An aspartate on a helix, set beside a patch of hydrophobic side chains, is the landmark of this site on a winged helix-turn-helix domain-containing protein from Bacteroidales. The site also takes in an acidic loop between strands.

Target sequence: MIKSDIGINAGVIWQLLSEKGQIFIVELAELTRYSDFHLALALGWLAREDKIRFEYIDGDLYAKLNQLSSEMYY

Starting antibody Fv: VH: QVQLVQSGAEVKKPGSSVKVSCKASGGTSRYYYFSWVRQAPGQGLEWMGRILTLLDVTNYAQKFQGRVTITADKSTSTAYMELSSLRSEDTAVYYCARTDLRPGRSKGGFDYWGQGTLVTVSS VL: DIQMTQSPSSVSASVGDRVTITCRASQGISNRLAWYQQTPGKAPKLLIYAASNLQSGVPSRFSGSGSGTDFTLTISSLQPEDFATYYCQQNSSEPSTFGPGTKVDIK

The predicted pose of the binder on its target:
């Protein structure tokens, strides 16, 4: 049961990132209302699949959509 | 009213470690940085590192990397800074400070500071 | 690391004077600059964040300006409680760094 919840939560985060491109980690926590545990697992799921990366922007940590495989955007 | 209360002054020998606490008496939010800044006698302010209590994400100044550990305990609303392998030049007042990362708040500024903890390193 | 400098290192001034303090970053930091006031024996107090935004509860005689590398804190009419040391801080790049401070003394 917990594994399927991680995948669902990852899908929600993925959709938010598809709309916004990048999200400050604090804003992501506010938008999803996921616990730290569930947020970390879902982000780890997406990062392991190479769908997101983490980047500091002006000192703040963002989850950012990985668009390197979408070369047409270049 | 938000208040950051730090543990009391300490006298330490070279080579030992110190752990300073910082309790947020107005509650704590997963949406804060807790930063540690020190000030040697008669000197300016030196940033040591911080923790984002959301996911316990830490960042340390390279100067302190390997000697400093910053942690937080959400159940007690307390942040900690531990500095190891102390030397005489680590004698300073150690401050904790808060950044509120919620939208519309003081972005990047340290809006509340603890009262400071004097750590004296002497033989 | 981003180096921060401040000018002047000290200034002697009278109540009612206009005091201007400058801060310079070694590379661009956008508006990611804060100003702090520190009286002896006390923790620093936030005055200005994001270069120009006045922190809640700070008197309107304090103002900040600048972007990029050059920043200014202005006290339009110095009051007795304003004699202190003032620090700028960049929070654009880790490690965050402070300027060396500017001491404002009574003349």
């Amino acid at each position: 049961m917990i594994k399927s919840d991680i995948g669902i939560n990852a899908g929600v985060i993925w959709q938010l990132l598809s709309e916004k491109g990048q999200i400050f980690i604090v804003e992501l926590a506010e938008l999803t209302r996921y616990s730290d545990f569930h947020l970390a697992l879902a982000l780890g799921w997406l990062a392991r699949e190479d769908k997101i990366r983490f980047e500091y922007i002006d000192g703040d940590l963002y989850a950012k959509l990985n668009q390197l495989s979408s070369e047409m955007y270049y | 009213q938000v208040q950051l209360v730090q543990s009391g002054a300490e006298v330490k020998k070279p080579g030992s470690s110190v752990k300073v606490s910082c309790k947020a008496s107005g509650g704590t939010s997963r949406y804060y940085y807790f930063s540690w800044v020190r000030q040697a006698p008669g000197q300016g302010l030196e940033w040591m590192g911080r923790i984002l209590t959301l996911l316990d994400v830490t960042n340390y100044a390279q100067k302190f990397q390997g000697r400093v550990t910053i942690t937080a305990d959400k159940s007690t609303s307390t942040a900690y800074m531990e500095l190891s392998s102390l030397r005489s030049e680590d004698t300073a007042v150690y401050y904790c400070a808060r950044t509120d990362l919620r939208p519309g708040r003081s972005k990047g500024g340290f809006d509340y500071w603890g009262q400071g903890t004097l750590v004296t390193v002497s033989s | 690391d981003i180096q921060m400098t401040q000018s002047p290192s000290s200034v002697s001034a009278s109540v009612g004077d206009r005091v201007t303090i400058t801060c310079r970053a070694s590379q661009g930091i956008s508006n990611r600059l804060a100003w702090y006031q520190q009286t002896p024996g006390k923790a620093p107090k936030l005055l200005i964040y994001a270069a120009s935004n006045l922190q809640s509860g700070v008197p309107s005689r304090f103002s900040g300006s600048g972007s990029g590398t050059d920043f200014t804190l202005t006290i339009s009419s110095l009051q007795p409680e304003d004699f202190a040391t003032y620090y700028c801080q960049q929070n654009s790049s880790e490690p965050s760094t402070f300027g060396p401070g500017t001491k404002v003394d009574i003349k």

All structures and binding outcomes here are computed, and none is measured. Binder residues are marked VH or VL, unmarked residues belong to the target, and numbering is sequential along each chain. Initially, VH CDR-H1 and CDR-H2 cover that aspartate, D36, and the patch around I25 and V26, while both chains meet the D58-G59-D60 loop. Each candidate is built on the current lead, beginning with this Fv.

## Candidate 1: across the VH loops

What would you expect from combining VH R30->G, R50->I, L101->M and R102->Y?

Result: Expect much weaker binding. The current lead stays.

In the lead, VH R30 forms a salt bridge with D36 and a hydrogen bond to the Y34 backbone. VH R50 bonds to the G59 backbone, VH L101 rests against F24 and V26, and VH R102 grazes E30. The candidate cannot be placed reliably. Losing the arginine bonds is a plausible cause, but no substitution is isolated.

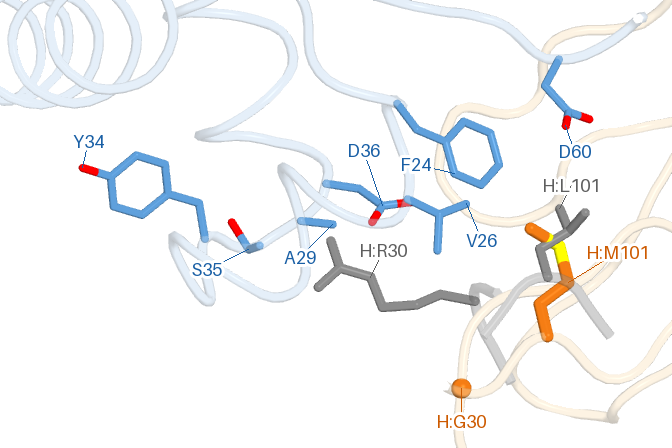
VH L101->M and R30->G are overlaid on the earlier pose near F24, V26, Y34 and D36, with old side chains gray, new ones orange and target residues blue. Only one of the repeated predictions is pictured each time, with dashes for its possible hydrogen bonds; the text counts only contacts that most of the models share.

## Candidate 2: VH 55

Would VH L55->V hurt how this binder sticks to the target?

Result: Yes, it is predicted to hurt badly, and it is dropped.

VH L55, in CDR-H2, lies against I25, D36 and A40, and its backbone hydrogen-bonds to D36. With valine, no dependable binding mode emerges. Valine is shorter and branches next to the backbone, so it probably fits this patch poorly.

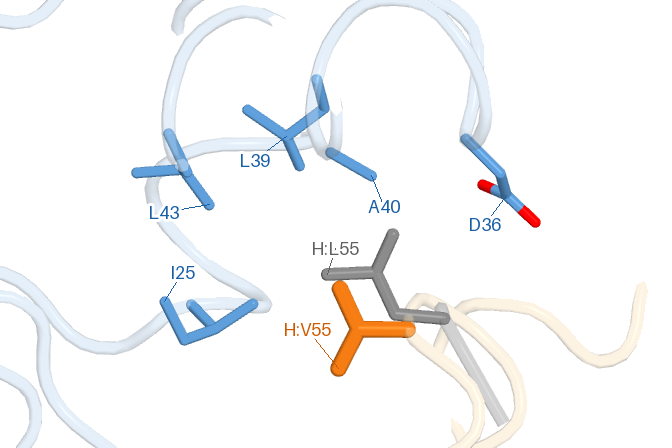
VH L55->V is shown with I25, D36, L39, A40 and L43.

## Candidate 3: VH 33

Should you prioritize VH Y33->M when choosing which binders to make?

Result: No, set it aside; predicted binding falls sharply.

This CDR-H1 tyrosine hydrogen-bonds to D60 and the G59 backbone. The methionine candidate has no trustworthy pose to inspect, but a side chain with neither hydroxyl nor ring is unlikely to hold the acidic loop in the same way.

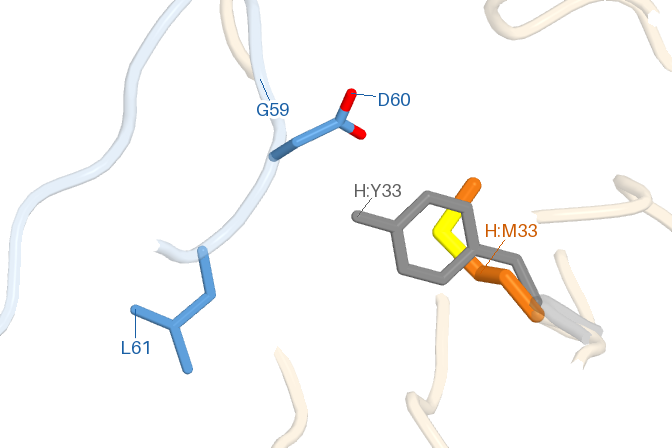
VH Y33->M is overlaid on the earlier pose beside G59, D60 and L61.

## Candidate 4: VL 94

Would VL E94->S be preferred over the current lead?

Result: Yes, it is predicted to bind better and becomes the current lead.

The CDR-L3 glutamate only brushes G59, and serine makes no lasting contact. VH Y33 even loses its bond to the G59 backbone, so the contacts do not explain the gain. Removing a negative charge near D58 and D60 may ease repulsion.

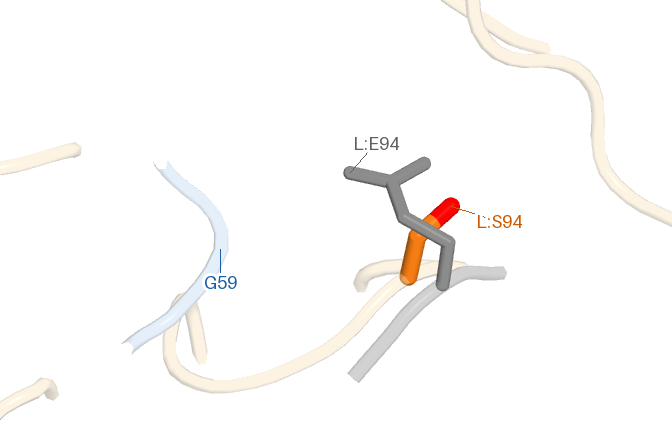
VL E94->S is shown near G59.

## Candidate 5: VH 57 and VL 92

True or false: does VH V57->R with VL S92->N bind less tightly than the current lead?

Result: True, predicted binding is far weaker, and neither substitution is kept.

In the lead, VH V57 sits against L61, and VL S92 shares a backbone-to-backbone hydrogen bond with G59. The candidate's placement is uncertain. A charged arginine may be a poor neighbor for L61, though either substitution could be responsible.

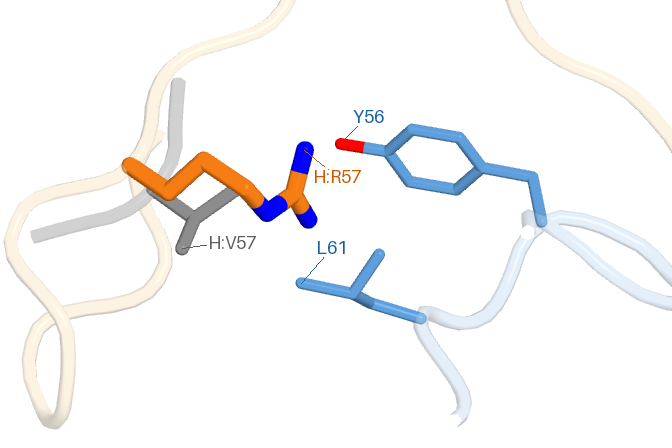
VH V57->R is overlaid on the earlier pose near Y56 and L61.

## Candidate 6: VH 57

What would you expect from VH V57->I?

Result: Expect stronger binding, probably. This becomes the current lead.

Isoleucine keeps this CDR-H2 position hydrophobic and adds a carbon. Yet where valine rests firmly on L61, it only skims Y56 and L61. The chemistry suits those neighbors, but the contacts give no clear reason for the improvement.

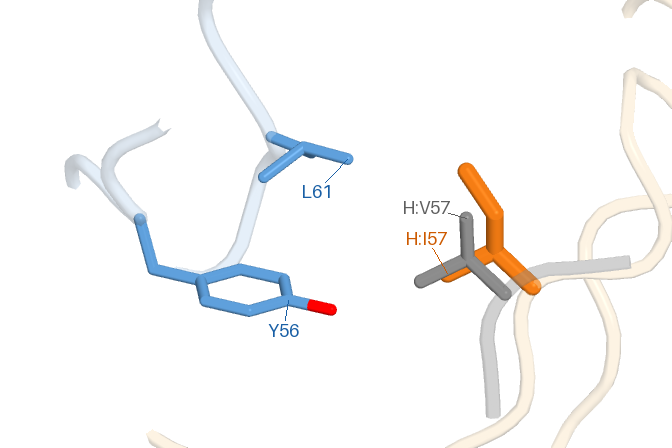
VH V57->I is shown with Y56 and L61.

## Candidate 7: VL 92

Would VL S92->G weaken the binder's hold?

Result: No, it is predicted to have no real effect, so the current lead stays.

The serine's backbone hydrogen bond with G59 gives way to glancing contact with D58 and G59. Since the outcome hardly moves, the serine side chain probably contributes little.

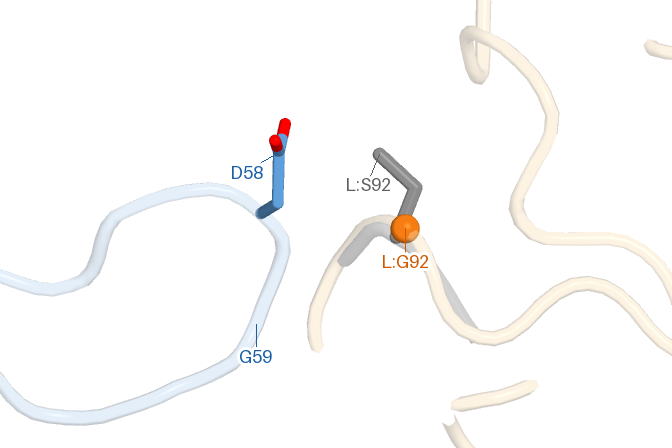
VL S92->G is shown beside D58 and G59.

## Candidate 8: CDR-H3 and the VL loops

Should you prioritize VH P103->R combined with VL S30->N, N91->H and S92->G?

Result: Yes, predicted binding rises, and all four enter the current lead.

In CDR-L1, VL S30 merely grazes D58, whereas the longer asparagine hydrogen-bonds to it. VH 103 still brushes E30, VL 91 still brushes D58 and G59, and this time VL G92 keeps the backbone bond with G59. The new bond is a tempting explanation, but the credit belongs to the group.

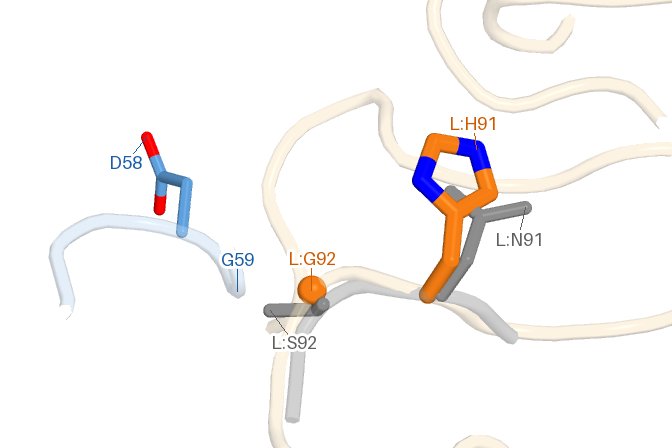
VL S92->G and N91->H are shown with D58 and G59.

## Candidate 9: VH 33 and VL 92

Would VH Y33->M with VL G92->K be preferred for engaging the target?

Result: No, the current lead is predicted to bind far better and is retained.

VL K92 keeps the G59 backbone bond, lies along D58 and forms a salt bridge with it. Meanwhile, VH 33 loses its hydrogen bond to D60 and all stable contact. Methionine there fares badly alone in candidate 3, making it the likelier cause.

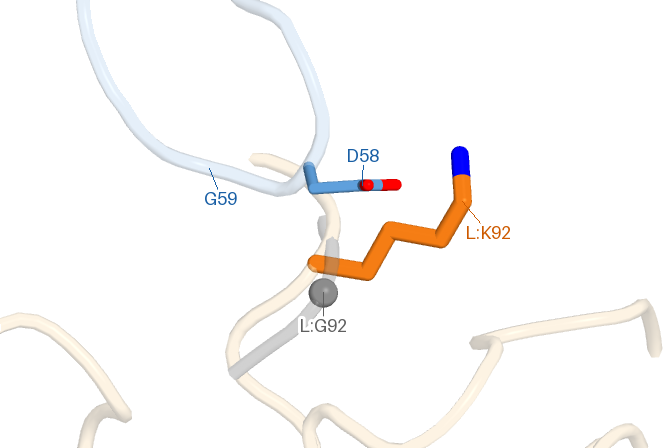
VL G92->K is shown beside D58 and G59.

## Candidate 10: VH 33 and VL 93

True or false: does VH Y33->R with VL S93->R bind less tightly than the current lead?

Result: True, by a wide predicted margin. Both are dropped.

VH R33 turns the hydrogen bond with D60 into a salt bridge, while VL 93 shifts its faint contact from G59 to D58. VH R50 leaves G59 for D60 and the D58 backbone, and VH L55 loses its hold on D36 as VH L54 moves against it. This rearrangement may cost more than the charge pairing returns.

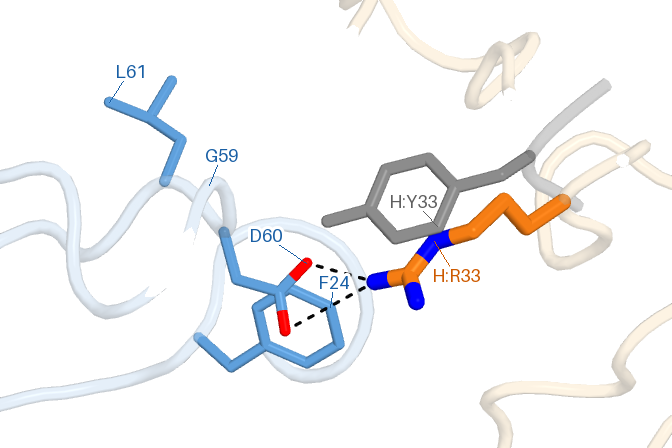
VH Y33->R is shown with F24, G59, D60 and L61.

## Candidate 11: CDR-H1, CDR-H2 and CDR-L3

What would you expect from VH Y31->F and L55->I together with VL G92->R and S93->V?

Result: Expect weaker binding, likely. Nothing carries forward.

VH F31 covers V26, A29 and E30 as tyrosine does. VL R92 keeps the G59 bond and adds a salt bridge to D58, while VL V93 loses a faint touch on G59. VH I55 gives up leucine's D36 backbone bond and snug fit, only skimming I25, A40 and L61. VH L52 also leaves V26, although VH R30 and L54 press onto D36. As with valine, early branching at VH 55 may be the trouble, but it is not isolated here.

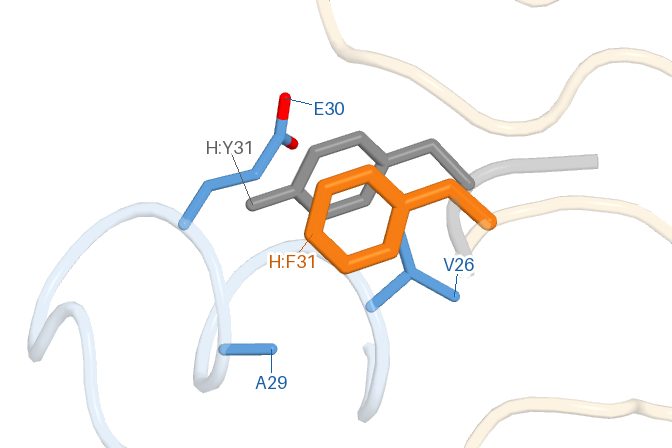
VH Y31->F is shown with V26, A29 and E30.

## Candidate 12: VH 54

Would VH L54->F hurt binding?

Result: Yes, it is predicted to hurt, so leucine stays.

The ring keeps leucine's contacts with I25, V26 and A29 and extends to D36 and L39. However, neighboring VH L55 loses its backbone bond to D36. The extra bulk may nudge CDR-H2 out of position.

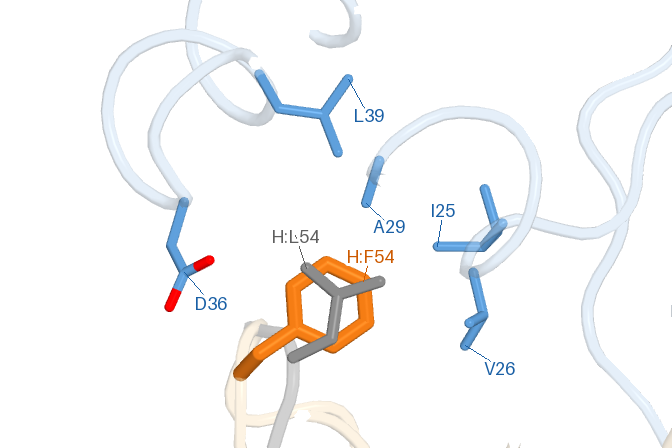
VH L54->F is shown with I25, V26, A29, D36 and L39.

## Candidate 13: VH 55

Should you prioritize VH L55->F?

Result: There is no particular reason to; predicted binding is about the same, and the current lead stays.

Leucine here meets D36 and A40. Phenylalanine also reaches I25, L39 and L43, and VH L52 gains contact with I25. In exchange, the backbone bond to D36 disappears, VH L54 leaves A29, and VL N30 loses its bond to D58. Gains and losses may cancel.

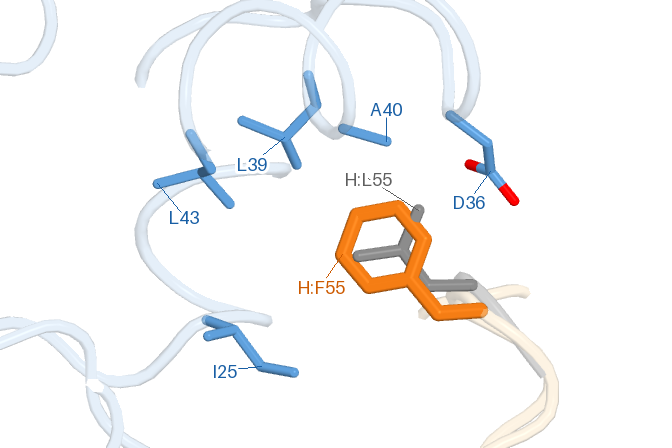
VH L55->F is shown with I25, D36, L39, A40 and L43.

## Candidate 14: VH 30 and 50

Would VH R30->Y with R50->H be preferred over the current lead?

Result: No, the current lead is predicted to bind far better and stays.

VH R30 holds D36 and the Y34 backbone, and VH R50 holds the G59 backbone. Replacing both again leaves no convincing pose. Arginine's reach and charge probably matter at one or both positions.

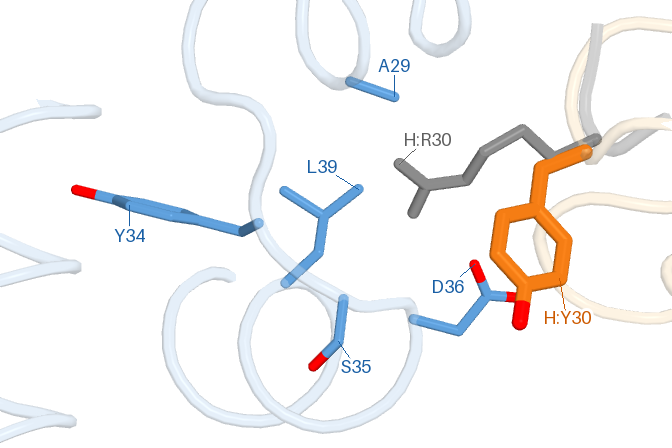
VH R30->Y is overlaid on the earlier pose near Y34, S35 and D36.

## Candidate 15: VH 32 and 55

True or false: does VH Y32->A with L55->F bind less tightly than the current lead?

Result: False, it is predicted to bind more tightly and becomes the current lead.

VH F55 again trades the D36 backbone bond for a spread across I25, D36, L39, A40 and L43, with VH L52 gaining I25 and VH L54 leaving A29. VH 32 has no stable target contact before or after. Its neighbor VH Y31, however, leaves E30 to lie against D36 and hydrogen-bond to it, and VL N30 keeps its bond to D58. Comparison with candidate 13 suggests that alanine tips the balance, perhaps by letting CDR-H1 resettle, though it is untested without VH F55.

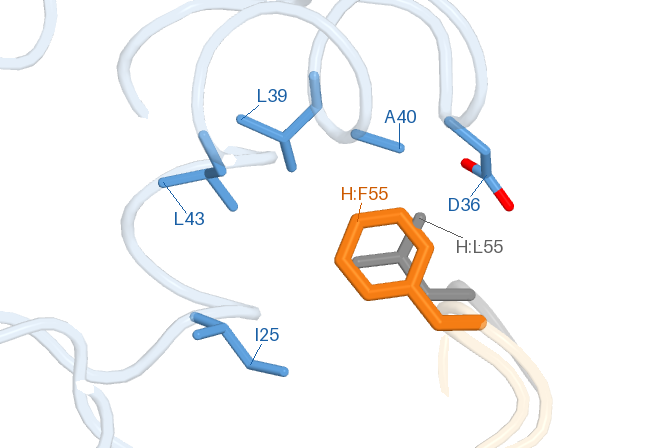
VH L55->F is shown amid I25, D36, L39, A40 and L43.

## What the predictions favor

Candidate 15 is the best overall, with a confidently modelled interface and far better predicted binding than the start. It carries VH Y32->A, L55->F, V57->I and P103->R, plus VL S30->N, N91->H, S92->G and E94->S.

Final Fv: VH: QVQLVQSGAEVKKPGSSVKVSCKASGGTSRYAYFSWVRQAPGQGLEWMGRILTLFDITNYAQKFQGRVTITADKSTSTAYMELSSLRSEDTAVYYCARTDLRRGRSKGGFDYWGQGTLVTVSS VL: DIQMTQSPSSVSASVGDRVTITCRASQGINNRLAWYQQTPGKAPKLLIYAASNLQSGVPSRFSGSGSGTDFTLTISSLQPEDFATYYCQQHGSSPSTFGPGTKVDIK

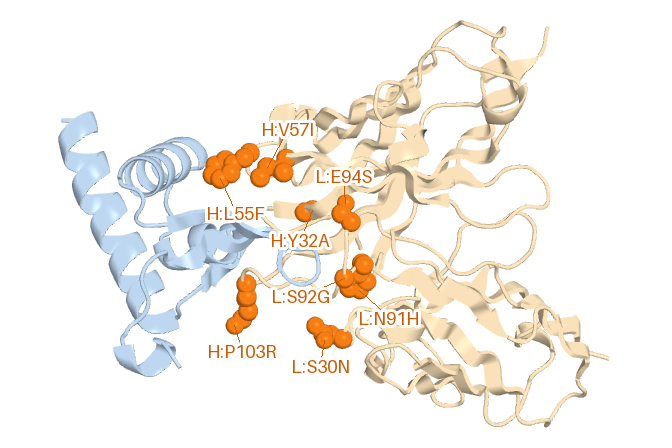
The final complex shows the target in pale blue and the binder in pale orange, with side chains that differ from the start as orange spheres.

The predictions favor a hydrophobic center with polar anchors on either side. VH L52, L54, F55 and L101 cover the patch formed by F24, I25, V26, L39, A40 and L43. Leucine beats phenylalanine at VH 54, whereas VH 55 accepts either and does best as phenylalanine paired with VH A32. Isoleucine is preferred at VH 57.

Around D36, the favored design places positive VH R30 and framework VH K74, plus hydrogen-bonding VH Y31. At the acidic loop and adjoining strand, VH Y33 and VL R32 hold D60, VH R50 and the VL G92 backbone hold G59, VL N30 bonds to D58, and VH N59 bonds to Y56.

The predictions argue against replacing VH Y33, removing VH R30 and R50 together, placing valine or probably isoleucine at VH 55, and keeping glutamate at VL 94. New salt bridges to the acidic loop do not rescue candidates that give up established contacts.